Q: How does an antibody hold a site that mixes exposed aromatic rings with small polar side chains and charges of both signs? It has to cover the rings without leaving polar groups buried and unpaired. The target is a DUF427 domain-containing protein from Arthrobacter.

Target sequence: MPKAVWNNQVIAESATTVLVEGNHYFPKDSVKEEFFRPSPTQTTCPWKGQAHYVTLEADGKQSVDAGWFYPQPKDAAQNIKDHYAFWRDVVVTD

Starting antibody Fv: VH: QVQLVQSGSELKKPGASVKVSCKASGYTFTDYDMNWVRQAPGQGLEWMGWINTYTGKPTYAQGFTGRFVFSLDTSVSTAYLQISSLKAEDTAVYYCARRLAALDSDPPPEDPLGVWGQGTTVTVSS VL: DIQMTQSPSTLSASVGDRVTITCRASQSIFEQLAWYQQKPGKAPKLLIYKATNLQSGVPSRFSGSGSGTEFTLTISSLQPDDFATYYCQQYDRFPWTFGQGTKLEIK

Modelled complex:
């Protein structure tokens, strides 16, 4: 079962992730949003749209922009709407 | 044909301002963020930051806040770098650059800077 | 910020030589490393992305290796056209940072 671990905490776990470009996209209801802080960072993907980011925070530790999602994906990426993917110091395992 | 064409070289006195343009062609301008990179004479490359071409929101690297302003005119597919209160230390070549398309397009940025403008030399001297 | 340190700073070599340039990151950047070539008066040109992948149109004598904190660019048989300055760059996390450069001089 795919899961995401950060700061020795499981922050997402789901059997129903969507795998896109090698990244597990976790359904919103499978992530622990208490670790998420808003980020003003946005980047542009030509076929998925505007990526928005979240910063992870717990116990005075942060990982800036360690998660991303597409709240208004383009047509070809509708399957990852309301899904989160992770990078940096987040360990994602099958 | 993807291309970034920058405005010509500038010779300025300390305290003046300069505005460098970067006109994009051959792709949808608002689909790719625009990066700015500085290279002082005889020195290496320094990432200054980028501007989201869809939202118009700039992000500056530390050390490039205040006197450096990124902006856009999407109607002519052009990004701008404005430097105010020019100092001798601002003498450099300034590049605009865009990431590659069609490799891995997923954020986080998994594509490095594959498309570069020709550079604009800004010389600040008394 | 992630510091990128290249070595050597300057390298003199002859046509036909095998040359290796190293790049070290102050923290793991996984495979998120690029190599650029810059000739005098020209913009940088991307050679290698994701540490090992050769960009389209780049001669096969160029190769990259490494992951984590240690990376190398290798030119297997140096050609006159390879006279340039080479930069590594991490793109794992903002701010993106470059190595200080390696100037390759051909004797």
């Amino acid at each position: 079962m795919p899961k995401a671990v950060w700061n020795n905490q499981v922050i997402a776990e789901s059997a129903t992730t969507v795998l896109v470009e090698g990244n597990h996209y976790f359904p919103k209801d499978s992530v622990k949003e208490e670790f998420f802080r808003p980020s003003p960072t946005q980047t542009t993907c030509p076929w998925k749209g505007q990526a928005h980011y979240v910063t992870l925070e717990a116990d005075g530790k942060q990982s800036v922009d360690a998660g991303w999602f597409y709240p208004q994906p383009k047509d070809a990426a509708q399957n990852i709407k309301d899904h989160y993917a992770f990078w940096r110091d987040v360990v994602v395992t099958d | 044909q993807v291309q970034l064409v920058q405005s010509g070289s500038e010779l300025k006195k300390p305290g003046a301002s300069v505005k460098v343009s970067c006109k994009a062609s051959g792709y949808t301008f608002t689909d790719y963020d625009m990066n700015w990179v500085r290279q002082a004479p005889g020195q290496g490359l320094e990432w200054m930051g980028w501007i989201n071409t869809y939202t118009g929101k700039p992000t500056y690297a530390q050390g490039f806040t205040g006197r450096f302003v990124f902006s856009l005119d999407t109607s002519v597919s052009t990004a701008y770098l404005q430097i105010s209160s020019l100092k001798a230390e601002d003498t450099a070549v300034y590049y605009c650059a865009r990431r590659l398309a069609a490799l891995d397009s997923d954020p986080p940025p998994e594509d490095p800077l594959g498309v570069w403008g020709q550079g604009t030399t800004v010389t600040v001297s008394s | 910020d992630i510091q990128m340190t290249q070595s050597p700073s300057t390298l003199s070599a002859s046509v036909g030589d095998r040359v290796t340039i190293t790049c070290r990151a102050s923290q793991s950047i996984f495979e998120q490393l690029a190599w650029y070539q810059q000739k005098p008066g020209k913009a940088p040109k991307l050679l290698i992305y994701k540490a090992t992948n050769l960009q389209s149109g780049v001669p096969s004598r160029f190769s990259g290796s490494g992951s984590g904190t240690e990376f190398t660019l290798t030119i297997s048989s140096l050609q006159p056209d390879d006279f340039a300055t080479y930069y590594c760059q991490q793109y794992d996390r903002f701010p993106w940072t470059f190595g200080q450069g390696t100037k390759l001089e051909i004797k």

A: Numbering runs sequentially along each chain, and antibody residues are marked VH or VL. Every structure and binding outcome here is a computational prediction, with no assay behind it. Each trial mutates the parent, meaning the best design so far.

Q: VH E110, in CDR-H3, has no steady target contact. Judge the E110→F variant: does predicted binding drop?

A: No, it climbs. The phenylalanine rests against target T43, Y53 and W87, probably covering an aromatic patch that suits a carboxylate poorly. This becomes the parent.

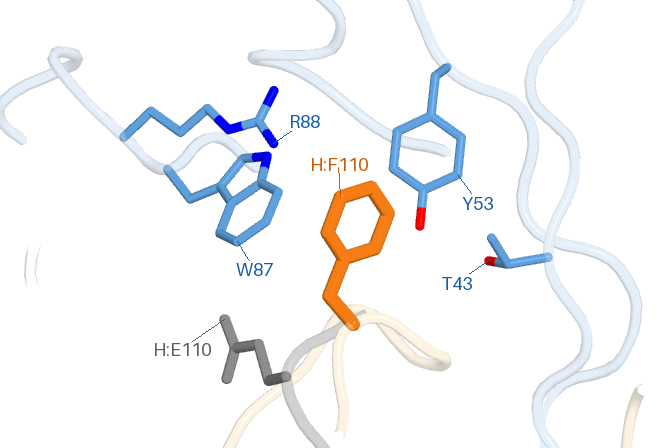
VH E110→F by target T43, Y53, W87 and R88, with the old side chain overlaid on the new pose in gray, the new one orange and target residues blue. The close-ups each come from a single predicted structure, whose polar contacts are dashed; some don't hold up in repeat predictions, and the text doesn't count them.

Q: VL Q32, in CDR-L1, grazes target W87. Would the binder bind better or worse after VL Q32→W plus VH F110→W at that aromatic patch?

A: Neither, it is predicted to be similar. Both tryptophans lie against target W87, and VH W110 keeps the phenylalanine's other contacts while adding target T41. Extra ring surface apparently brings no net benefit, and the parent stays.

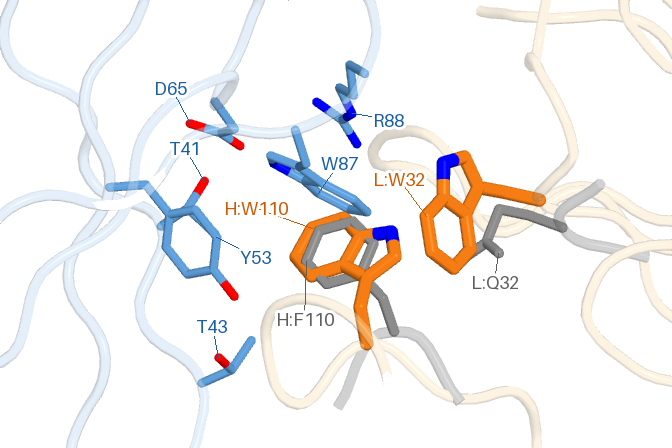
VH F110→W and VL Q32→W near target T41, T43, Y53 and W87.

Q: VH P109 has no lasting contact in this parent. Would P109→G strengthen the grip?

A: Yes, predicted binding strengthens greatly. The glycine only brushes target T43, but neighbouring VH P108 now nestles against target T43, T44 and A51, while VH F110 leaves T43. A freer backbone likely lets the loop seat that proline. The mutation is kept.

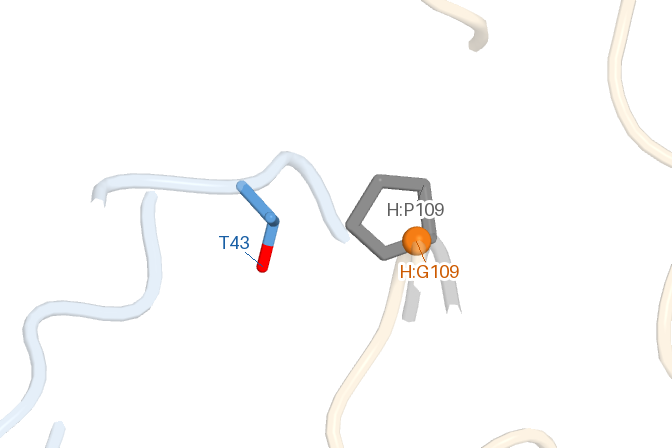
VH P109→G beside target T43.

Q: VH Y54, in CDR-H2, leans on target Q50. Is the Y54→F variant worse at binding than the parent?

A: No, it is modelled as equivalent. The ring still meets target Q50, so the hydroxyl seems dispensable. The parent is unchanged.

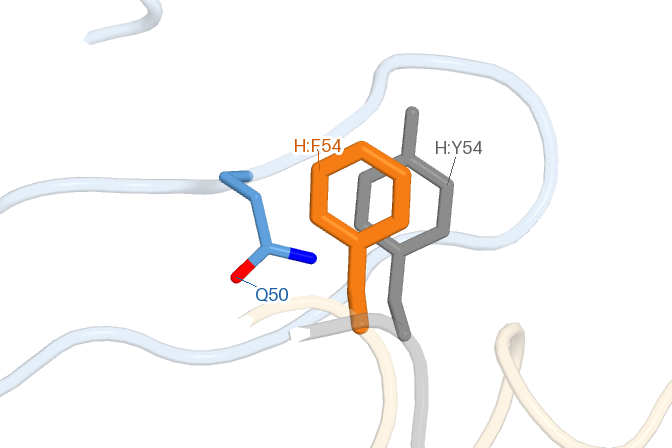
VH Y54→F beside target Q50.

Q: VH P107 sits against target Y53, W68 and W87, and VL F30 against target R88 and D89. Judge P107→W with F30→D: does binding drop?

A: Yes, it drops sharply in the prediction. The tryptophan keeps only target W87, the aspartate has no steady partner, and VH D106 loses its salt bridge to target K48. Poor fit among the rings or loss of the VL ring could be responsible. Neither mutation is kept.

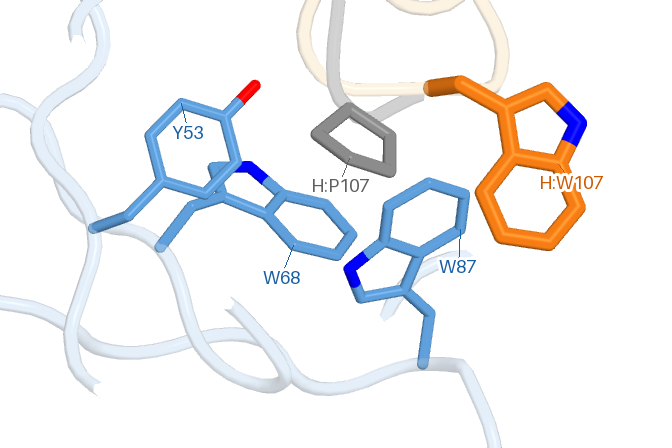
VH P107→W near target Y53, W68 and W87.

Q: VH P108 contacts target T43, T44, C45 and A51, and its backbone hydrogen-bonds to target T43 and Y53. Better or worse after P108→R?

A: Much worse, by the prediction. The backbone bonds survive, but the arginine lies against target W68 and W87 instead. The proline's niche seems too small for a long, charged side chain, so proline stays.

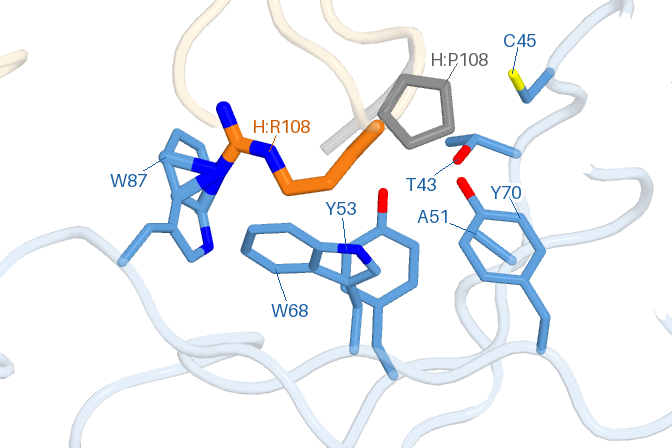
VH P108→R amid target T43, C45, A51, Y53, W68 and W87.

Q: VH Y54 meets target Q50, VL F30 meets target R88 and D89, and VL Q32 and F94 skim target W87 and T41 respectively. Would VH Y54→F with VL F30→Y, Q32→R and F94→Y strengthen the grip?

A: Yes, it strengthens predicted binding, and all four carry forward. VL Y30 keeps target R88 and hydrogen-bonds to the backbone of target D89. VL R32 lies against target W87, possibly a cation–π pairing. VH F54 stays on target Q50, VL Y94 grazes target T43, and VH N52 gains a bond to target Q42's backbone. No single mutation can take the credit.

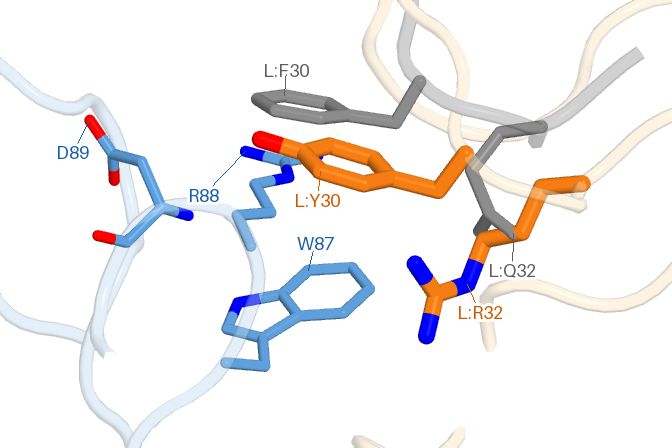
VL F30→Y and Q32→R by target W87, R88 and D89.

Q: VH L103 brushes target E21, and VH S105 brushes target E21, N23 and W68. VL R32 rests on target W87, and VL D92 salt-bridges target R88. Is the variant with L103→V, S105→N, R32→S and D92→G worse than the parent?

A: Yes, it is predicted to be far worse. VH V103 and VL S32 have no steady contacts, VH N105 just reaches target E21, and VL G92 keeps only a backbone bond to target R88. Losing both the tryptophan contact and the salt bridge is a plausible cause. The set is discarded.

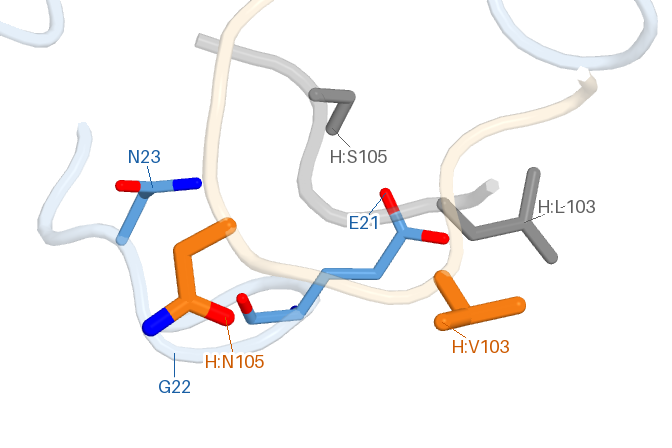
VH S105→N and L103→V near target E21, G22 and N23, with the old binder overlaid on the new pose.

Q: VH D111 and P112, in CDR-H3, make no steady target contact. Judge D111→G with P112→A: does binding drop?

A: No, predicted binding climbs, and this is the new parent. Neither new residue engages the target, so contacts do not explain it. The loop may simply settle more easily.

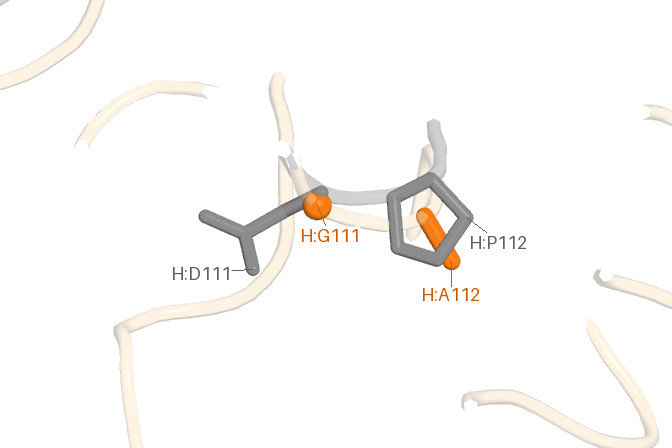
VH D111→G and P112→A, with no target residue close enough to draw.

Q: VH D106 has no steady contact in this parent, and VL R32 lies on target W87, near the like charge of target R88. Better or worse after D106→E with R32→N?

A: The model says far worse. The glutamate only skims target N23 and W68, and the asparagine hardly reaches target W87. Uncovering that ring may be the cost, though the two mutations cannot be separated. The parent stands.

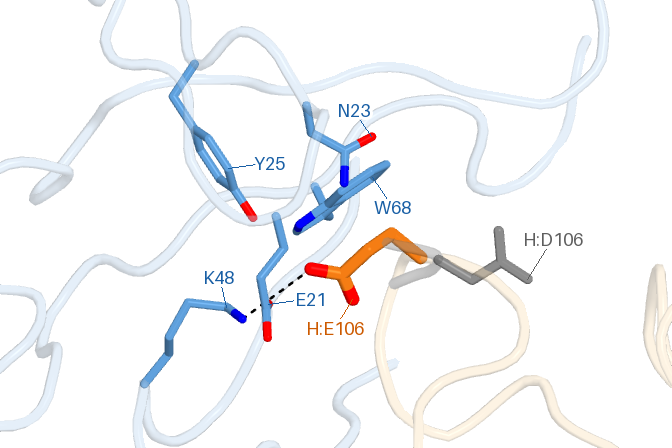
VH D106→E near target E21, N23, Y25, K48 and W68.

Q: Would VL R32→I alone, at that position beside target W87 and R88, strengthen the grip?

A: No, it greatly weakens the predicted grip. Isoleucine still touches target W87 and removes the like-charge pairing, which suggests that arginine offers something beyond hydrophobic contact. Arginine stays.

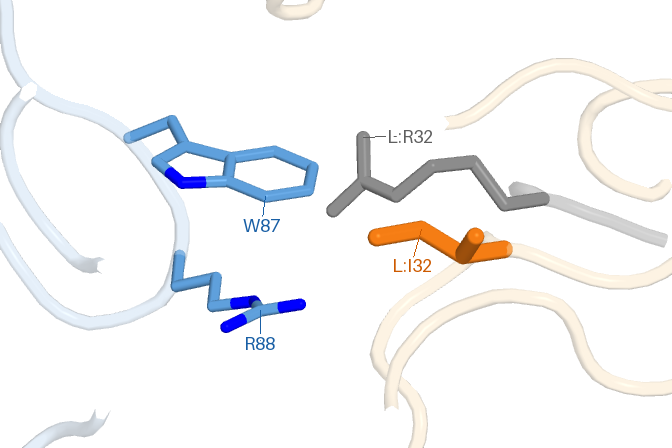
VL R32→I beside target W87 and R88.

Q: VH T55 grazes target Q42 and Q50, and VH P108 fills its niche by target T43. VL Y30 bonds to target D89, and VL D92 pairs with target R88. Is the variant with T55→V, P108→G, Y30→F and D92→E worse than the parent?

A: Yes, it is computed to be far worse and is set aside. No reliable pose emerges, so new contacts cannot be read. Removing the proline ring and the tyrosine hydroxyl may contribute.

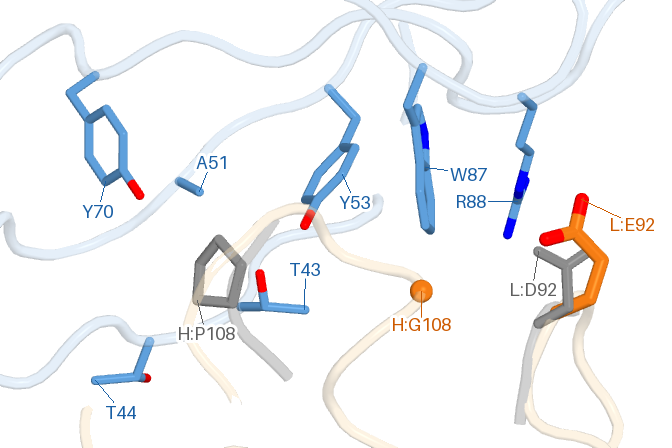
VH P108→G and VL D92→E, overlaid on the parent's pose, near target T43, T44, A51, Y53 and R88.

Q: VH D33, in CDR-H1, lightly touches target T43 and T44. VH N52 hydrogen-bonds to target Q50 and the backbone of target Q42. Judge D33→T with N52→G: does binding drop?

A: Yes, it drops steeply in the prediction, and the pose is again uncertain. Glycine cannot make asparagine's side-chain bonds, a likely cost, though VH D33 may matter too. The parent remains.

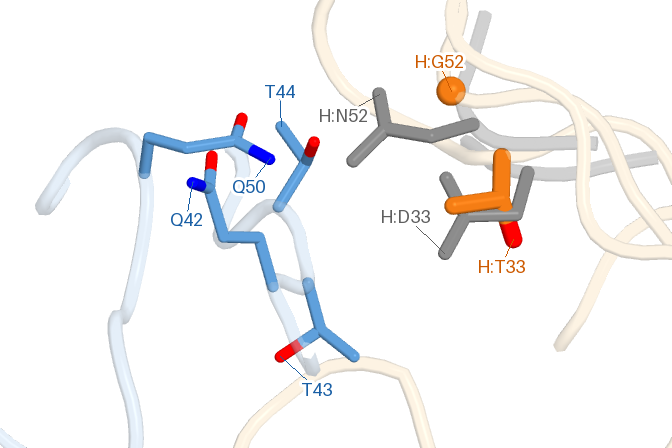
VH N52→G and D33→T near target Q42, T43, T44 and Q50.

Q: VH P107 touches target Y53, W68 and W87, and VL R32 also touches W87. Better or worse after P107→I with R32→M?

A: Considerably worse, as modelled. Both new residues reach target W87, but the isoleucine misses target Y53, and VH P108 slips off target T44 and C45. The loop may need proline's shape, and methionine lacks arginine's charge. Neither is retained.

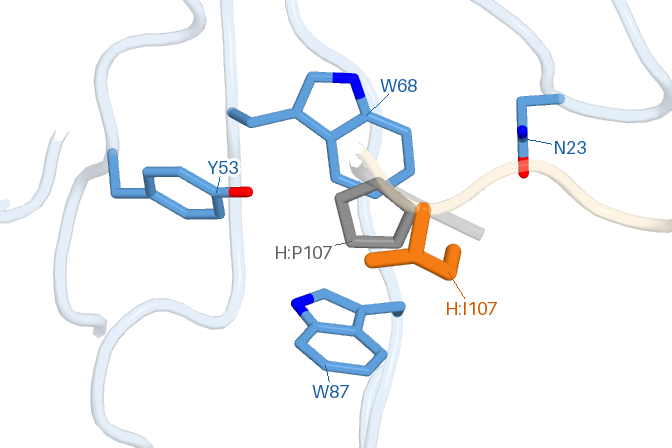
VH P107→I near target N23, Y53, W68 and W87.

Q: Would VL R32→F, replacing the arginine on target W87, strengthen the grip?

A: No, predicted binding weakens greatly, so the parent is kept. The ring meets target W87, but VL Y30 loses its bond to target D89, and VH K57 its bond to target P40's backbone. As with isoleucine, nonpolar contact apparently cannot replace arginine's charged tip.

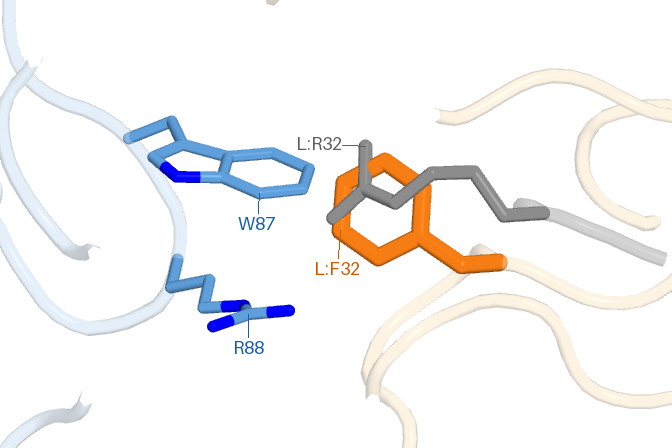
VL R32→F beside target W87 and R88.

Q: Which design is best overall?

A: The one carrying VH Y54→F, P109→G, E110→F, D111→G and P112→A with VL F30→Y, Q32→R and F94→Y. It is predicted to bind far better than the start, with a confidently modelled interface.

Final sequence: VH: QVQLVQSGSELKKPGASVKVSCKASGYTFTDYDMNWVRQAPGQGLEWMGWINTFTGKPTYAQGFTGRFVFSLDTSVSTAYLQISSLKAEDTAVYYCARRLAALDSDPPGFGALGVWGQGTTVTVSS VL: DIQMTQSPSTLSASVGDRVTITCRASQSIYERLAWYQQKPGKAPKLLIYKATNLQSGVPSRFSGSGSGTEFTLTISSLQPDDFATYYCQQYDRYPWTFGQGTKLEIK

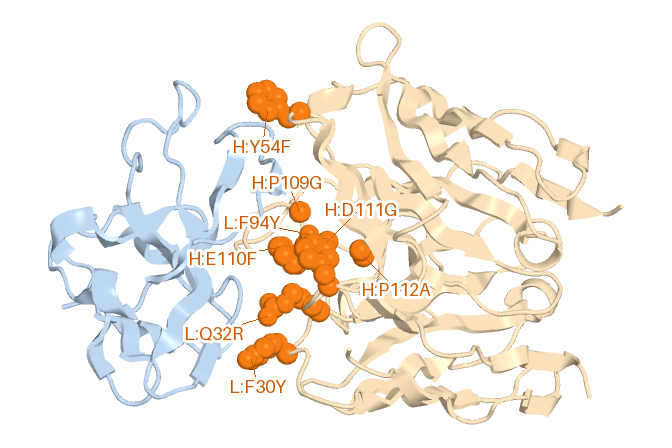
The final complex, with the target pale blue, the binder pale orange and side chains that differ from the start as orange spheres.

Q: What does this target want from a binder?

A: The predictions favor compact prolines at VH 107 and 108, set against target Y53, W68 and W87 and the T43–C45 stretch. They favor glycine at VH 109, an aromatic ring at VH 110, and the small pair at VH 111 and 112. Target W87 seems best served by arginine at VL 32, despite nearby target R88.

Around that core, VL Y30 and D92 hold target D89 and R88, and VH N52 bonds to target Q42 and Q50, though none is tested alone. Either tyrosine or phenylalanine suits VH 54. The predictions argue against enlarging the two prolines, swapping VL R32 for a nonpolar side chain, or stripping those surrounding polar contacts.